A binder for this site on polyketide cyclase has to cover a chemically mixed surface, where aromatic and aliphatic side chains lie beside charged groups and the exposed backbone of proline-containing loops. Every binding verdict here comes from a predicted interface, so structures and outcomes alike are computed, not measured.

Target sequence: MSDIKEIANSFFEDCEVGKGWEVCKNYCLEDASFSSHAAPLLKTSTIEGYADWMQGVCSILPDCSYEIKSVTVDEDSKQVSFFAVFSGTHTEEGGPVPPTGLKGSVDYVYALEFSEDKIKHLTKIWNPHYFNKQIGWE

Starting minibinder, 65 residues: MPRVRRILFLQFGFPPPHIAEKIMRYFEENFGDDVDDLSDEEIEEIIEELEEKFAEDDEDYAALR

A model of the two together, with the target as the first chain:
């Protein structure tokens, strides 16, 4: 029961501060998949691609942080889901526009599916327009 | 090319810097100021084609897709 929850928490902590695939791959199947309906990630189909993207986000928003509001485990389906808040301030170069200095935060859902003790799929759900508007990207 | 850069990052994510540079250079070299005559949808279609092309030739980039 708690094994996949513990693994999921460790993956979340490493991935959501932008440590990247080289750190995060240890929790995952080699071919672990990803999906999101959010525009910037519509064509990202692997956790490797997502982890690289998240590392890019954190390089541009170096104060990026999260607050986990709840964690839910479904033992029968081997899924762990997070309800969390992401926050960051746009202070670095390399994004879609020059640094804006603006801070934003957004609710998101992060659902992990397991095969045995390895992550096989991640789904991420949030409203990118809502966040982007706060930090001056839209 | 600020408009193309915004579309690239907001609709297609944060591509690796070398891929982003190739895409931006393509628009500079092939359109220049004429990019203002393209719709957002036309720019997106071109970006999609470029990403597919570059993934065929770049195994590290293909792995991220």
């Amino acid at each position: 029961m708690s094994d996949i929850k513990e693994i999921a928490n460790s993956f979340f902590e490493d991935c959501e501060v932008g440590k990247g695939w080289e750190v995060c791959k240890n929790y995952c199947l080699e071919d672990a998949s990803f999906s999101s309906h959010a525009a910037p990630l519509l064509k990202t189909s692997t956790i490797e691609g997502y982890a690289d993207w998240m590392q890019g986000v954190c390089s541009i928003l170096p104060d990026c942080s999260y607050e986990i509001k709840s964690v839910t485990v479904d033992e029968d389906s081997k899924q762990v889901s997070f309800f969390a808040v992401f926050s960051g301030t746009h202070t670095e170069e390399g994004g879609p526009v020059p640094p804006t200095g603006l801070k934003g935060s957004v609710d998101y859902v992060y659902a992990l599916e397991f095969s045995e003790d390895k992550i096989k799929h991640l789904t991420k759900i949030w409203n990118p327009h809502y966040f982007n508007k706060q930090i001056g990207w839209e | 090319m600020p408009r193309v850069r915004r579309i690239l990052f907001l609709q297609f994510g944060f591509p690796p810097p070398h891929i982003a540079e190739k895409i931006m250079r393509y628009f500079e070299e092939n359109f220049g100021d004429d990019v203002d005559d393209l719709s957002d949808e036309e720019i997106e279609e071109i970006i999609e084609e470029l990403e597919e092309k570059f993934a065929e030739d770049d195994e590290d980039y293909a792995a991220l897709r």

In the starting model, the binder's first helix and the following loop lie against target Pro40, Trp53, Pro96 and Trp137. Its fourth helix meets target Lys43, and its C-terminal end lies near target Ser45 and Glu48. Each variant is built on, and compared with, the best design so far, called the current lead.

After F12L, the binder is predicted to show a large loss in affinity relative to the starting design. Binder Phe12, at the end of helix 1, only grazes target Ala39 and Pro40, yet with leucine the complex cannot be modelled reliably. Such light contacts do not explain the loss, though the ring may help to shape the binder itself.

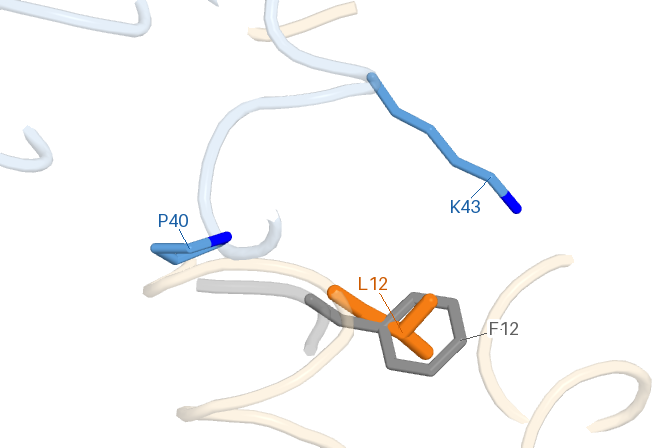
F12L beside target Pro40 and Lys43, with the old side chain in gray, the new one in orange and target residues in blue. Only one of the repeated predictions is pictured each time, with dashes for its possible hydrogen bonds; the text follows the consensus of the predictions, so the two can differ.

The computed outcome of R65F for engagement of the target is essentially no change, and Arg65 stays. This last residue of the binder hydrogen-bonds to target Ser45 through its backbone. Phenylalanine also bonds to Ser45 through its backbone, which suggests that a positive charge is dispensable here.

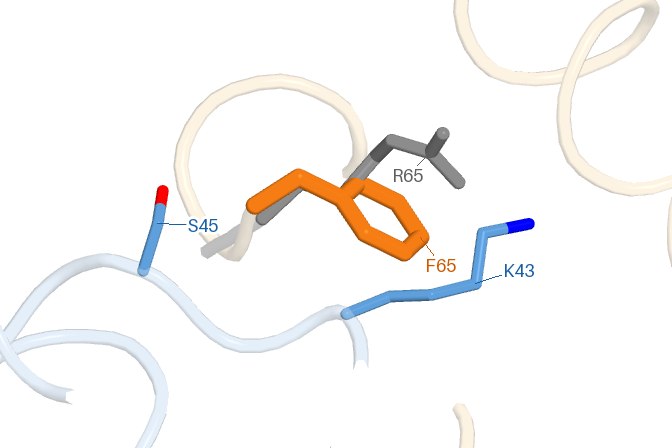
R65F with target Lys43 and Ser45.

Applied to this binder, E48L is predicted to be detrimental to binding. Binder Glu48, in helix 4, rests against target Lys43 and forms a salt bridge with it. Leucine keeps the packing but cannot pair with the charge, and binder Leu10 also loses contact with target Pro96. The missing ion pair is the likeliest cause.

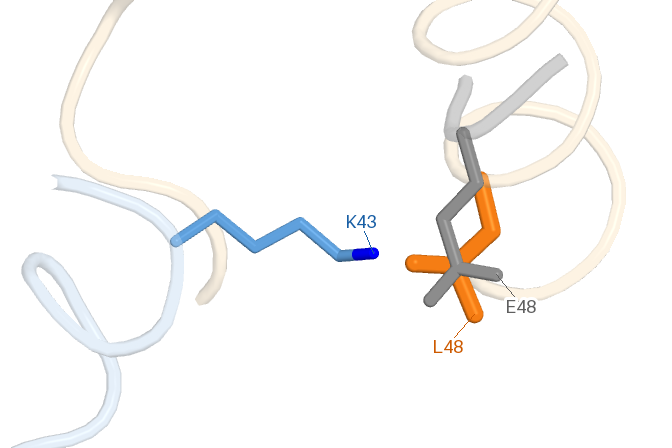
E48L with target Lys43.

For G13M, the prediction is that binding is sharply down. Binder Gly13, in the loop after helix 1, makes a main-chain hydrogen bond with the backbone of target Pro40, whereas the methionine variant has no dependable bound arrangement. Glycine probably permits a turn or a close approach that a long side chain obstructs.

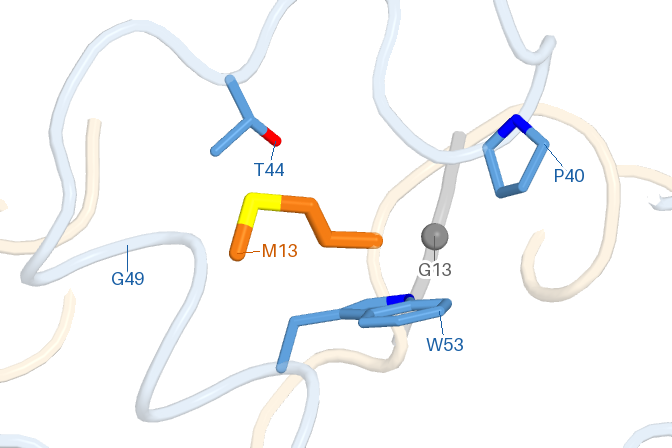
G13M among target Pro40, Thr44, Gly49 and Trp53.

A63K is expected to improve binding, and this variant becomes the current lead. Binder Ala63, in helix 5, makes only marginal contact with target Thr46 and Glu48. Lysine lies against that glutamate and gains a hydrogen bond from its own backbone to Thr46. A longer, positive side chain plausibly suits this acidic spot, although no salt bridge is seen.

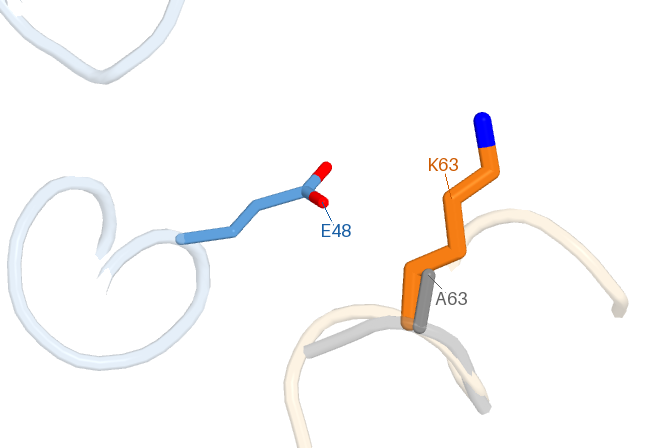
A63K with target Glu48.

After F12V+F14L, modelled affinity falls far below that of the current lead, and no credible complex emerges. In the lead, binder Phe12 brushes target Pro40, while the binder's loop residue Phe14 sits among target Trp53, Gly56, Val57, Ile60 and Trp137. Leucine may fill that hydrophobic patch less well, but changing position 12 alone can be just as damaging, so the blame cannot be apportioned.

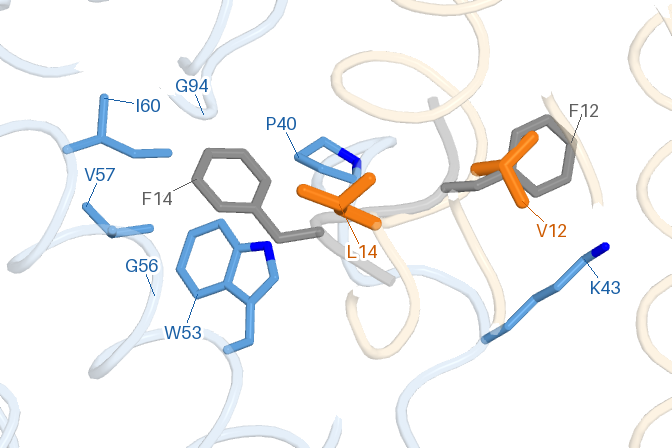
F12V+F14L with target Pro40, Lys43, Trp53, Val57 and Ile60.

The predicted outcome of R5A+F14Y is a large loss, again without a reliable placement of the binder. Binder Arg5, in helix 1, hydrogen-bonds to the backbone of target Gly95 and leans on Pro96, a reach that alanine lacks. Tyrosine at position 14 brings a hydroxyl to a largely nonpolar patch. Either mutation, or both, could be responsible.

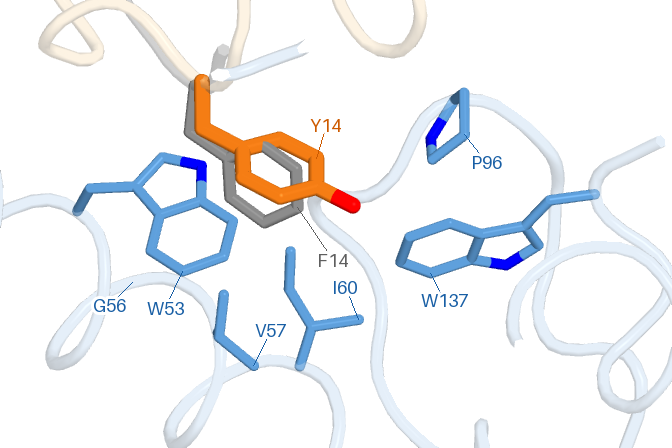
The F14Y mutation among target Trp53, Val57, Ile60, Pro96 and Trp137.

In the current lead, F9L is predicted to be harmful to binding. Phenylalanine and leucine at this helix 1 position both contact target Gly95 and Pro96, but in the variant binder Arg5 no longer rests on Pro96. A flat aromatic face probably covers this glycine and proline stretch better than a branched chain does.

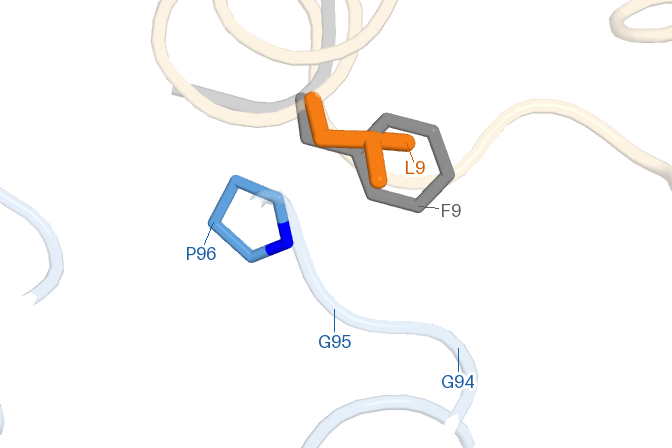
F9L against target Gly94, Gly95 and Pro96.

The call for Q11E is that computed binding is down. Binder Gln11, in helix 1, lies at the fringe of target Ala39 and Pro40, and so does glutamate. The contacts offer no explanation, though an added charge without a partner could be costly.

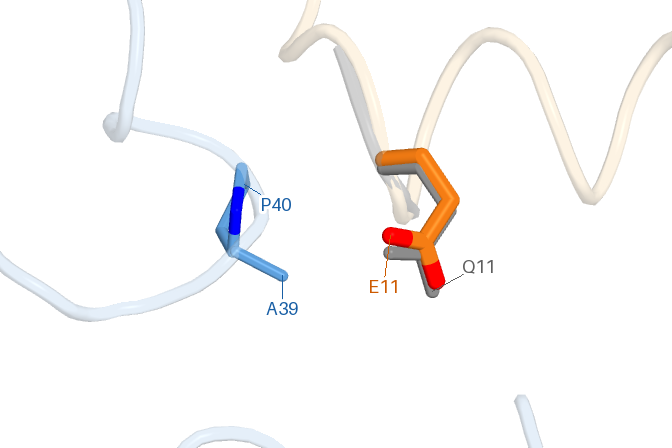
Q11E near target Ala39 and Pro40.

R65M is expected to weaken binding. The terminal residue keeps its backbone bond to target Ser45, and binder Glu51 gains a salt bridge with target Lys43. However, binder Lys63 loses its bond to target Thr46, and binder Leu64 parts from target Asp52. The cost seems to lie in how the neighbouring residues are seated.

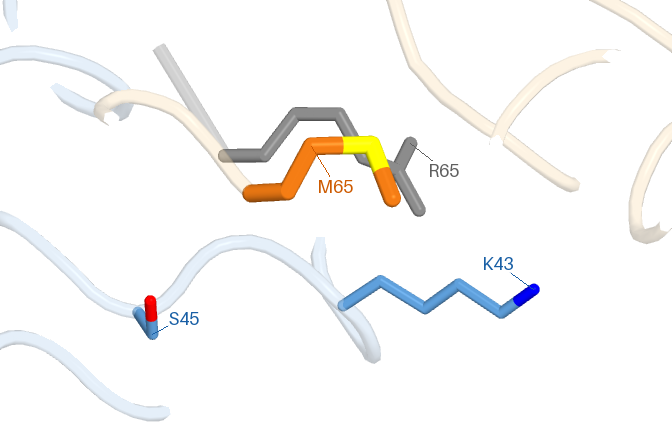
R65M with target Lys43 and Ser45.

After L10M, the binder shows a loss in predicted affinity. Binder Leu10, in helix 1, nestles against target Pro96, Trp137 and Glu138, and methionine reaches the same residues. With the partners unchanged, the cause is uncertain; a flexible, unbranched chain may fit less snugly.

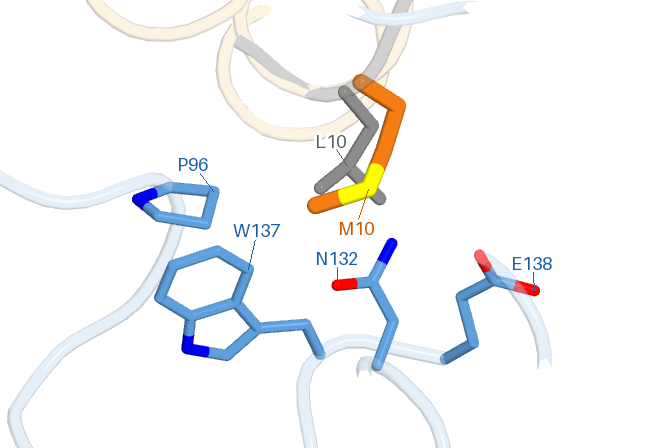
L10M among target Pro96, Asn132, Trp137 and Glu138.

The modelled outcome of F12T is a large loss. Threonine, like phenylalanine, only skims target Pro40, but binder Gly13 loses its backbone bond to that proline and binder Leu10 leaves target Pro96. New contacts from binder Glu52 and Arg65 to target Lys43 do not compensate. Together with the leucine and valine variants, this suggests that Phe12 holds the end of helix 1 and the loop in register.

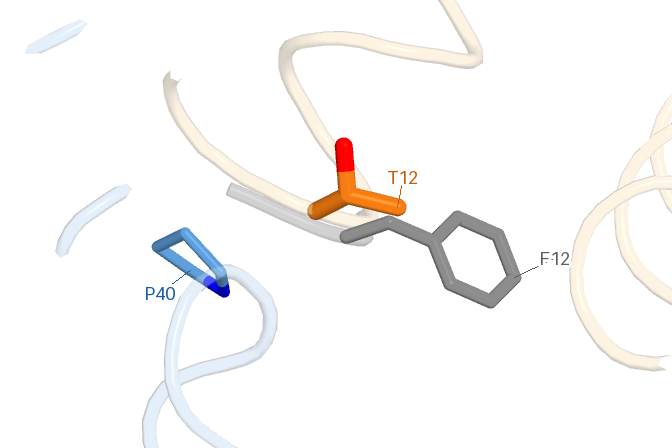
F12T beside target Pro40.

Applied to the current lead, R65D is predicted to be severely detrimental. Binder Arg65 bonds through its backbone to target Ser45, whereas the aspartate variant yields no trustworthy bound model. Since phenylalanine is tolerated in the starting design, loss of the positive charge is an insufficient explanation. A short acidic side chain beside the terminal carboxylate may be particularly hard to accommodate.

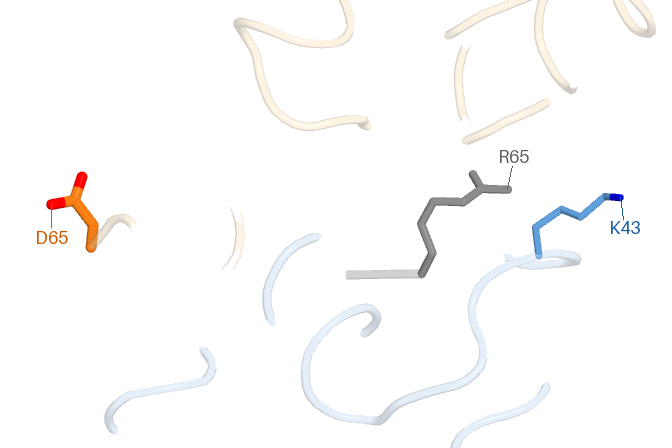
R65D laid onto the earlier design's pose, with target Lys43.

For L10I+E51D, predicted binding is up, and both mutations pass into the current lead. Binder Ile10 retains the contacts with target Pro96, Trp137 and Glu138. In helix 4, binder Asp51 just reaches target Lys43, where Glu51 has no consistent contact, and binder Arg65 now lies against that lysine too. Binder Arg5 and Phe14 give up packing with target Pro96 and Gly56, respectively, and binder Arg6 loses its bond to the backbone of target Trp137. A better fit of isoleucine or a better arrangement around Lys43 may outweigh these losses, but neither mutation can be credited alone.

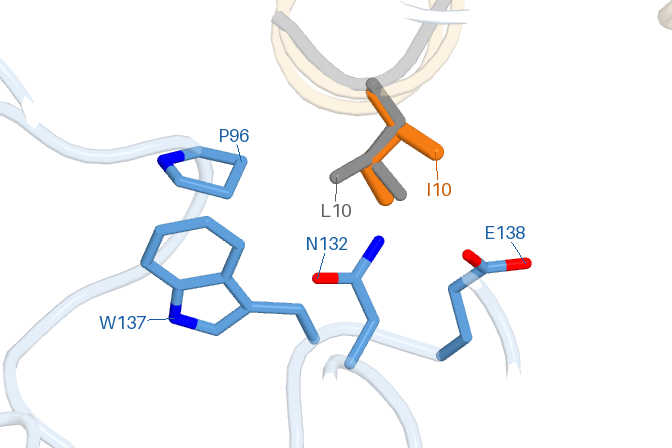
The L10I mutation among target Pro96, Asn132, Trp137 and Glu138.

E48D is expected to strengthen binding, and it is carried forward. Aspartate at binder position 48 gives up glutamate's packing against target Lys43 but keeps the salt bridge, while binder Arg65 gains a hydrogen bond to target Thr44. Read alongside E48L, this implies that charge matters more here than packing, and the shorter acid may let the nearby C-terminus settle better.

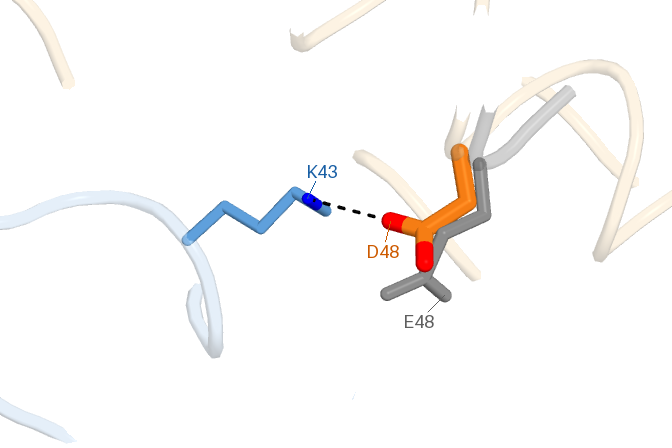
E48D with target Lys43.

After F14P, the binder is predicted to suffer a large drop in affinity. In the current lead, Phe14 contacts target Trp53, Val57, Ile60, Pro96 and Trp137; proline keeps only the packing with Ile60 and adds a backbone bond to Trp53. Binder Phe9 and Phe12 pick up contacts, but binder Ile10, Gly13 and Leu64 lose theirs with target Trp137, Pro40 and Glu48, respectively. Proline probably both underfills the patch and distorts the loop.

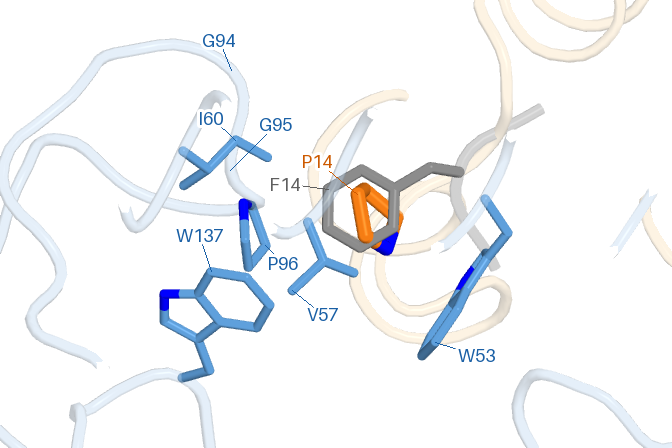
F14P among target Trp53, Val57, Ile60, Pro96 and Trp137.

The computed outcome of I10L+F14P is a large loss. Binder Pro14 here contacts target Trp53, Gly56, Val57 and Ile60, but Leu10 scarcely reaches target Pro96 and Trp137, which Ile10 engages fully. Helix 1 appears to shift: binder Phe9 meets target Ile60 and Trp137, and binder Arg6 meets Pro96. The hydrogen bonds from binder Arg5 and Gly13 disappear, as does the lead's salt bridge between binder Asp51 and target Lys43. F14P is highly damaging alone, and restoring leucine does not rescue it.

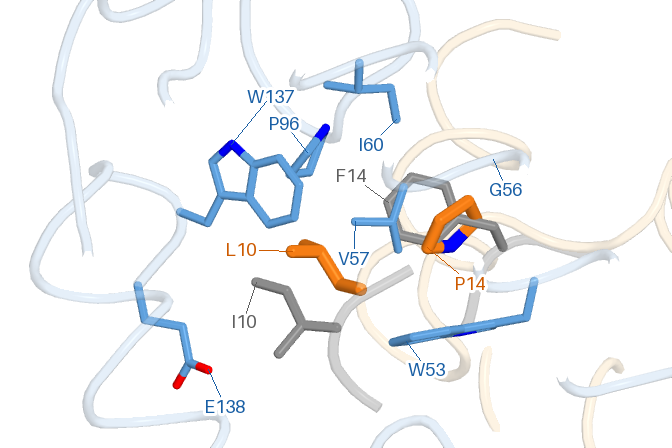
I10L+F14P with target Trp53, Val57, Ile60, Pro96, Trp137 and Glu138.

The best design overall is L10I+E48D+E51D+A63K. It is predicted to bind far better than the starting design, and its interface is modelled with confidence.

Final sequence: MPRVRRILFIQFGFPPPHIAEKIMRYFEENFGDDVDDLSDEEIEEIIDELDEKFAEDDEDYAKLR

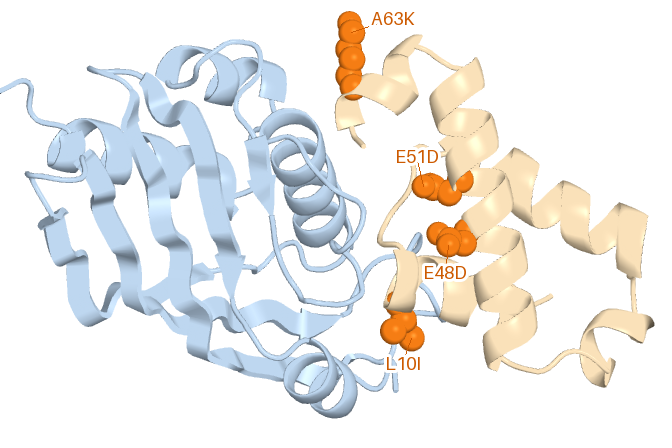
The whole final complex, with the target in pale blue, the binder in pale orange and the side chains that differ from the start as orange spheres.

The predictions favor a binder that places Phe14 in the hydrophobic patch formed by target Trp53, Val57, Ile60, Pro96 and Trp137. Just before it, they favor Gly13, bonded to the backbone of target Pro40, and Phe12, which matters more than its light contacts suggest. Around target Gly95 and Pro96, the preferred binder has an aromatic ring at position 9 and a branched aliphatic chain at position 10, with Arg5 supplying a hydrogen bond.

On the polar side, the models prefer short acids facing target Lys43, most clearly at binder position 48, since Asp51 is tested only together with Ile10. They also favor lysine at binder position 63 against target Glu48, and a terminal residue whose backbone bonds to target Ser45, for which arginine serves and phenylalanine appears acceptable. They disfavor smaller side chains at binder positions 9 and 12, bulk at 13, proline at 14, methionine at 10 or 65, an acid at 11 or 65, and loss of the negative charge at 48.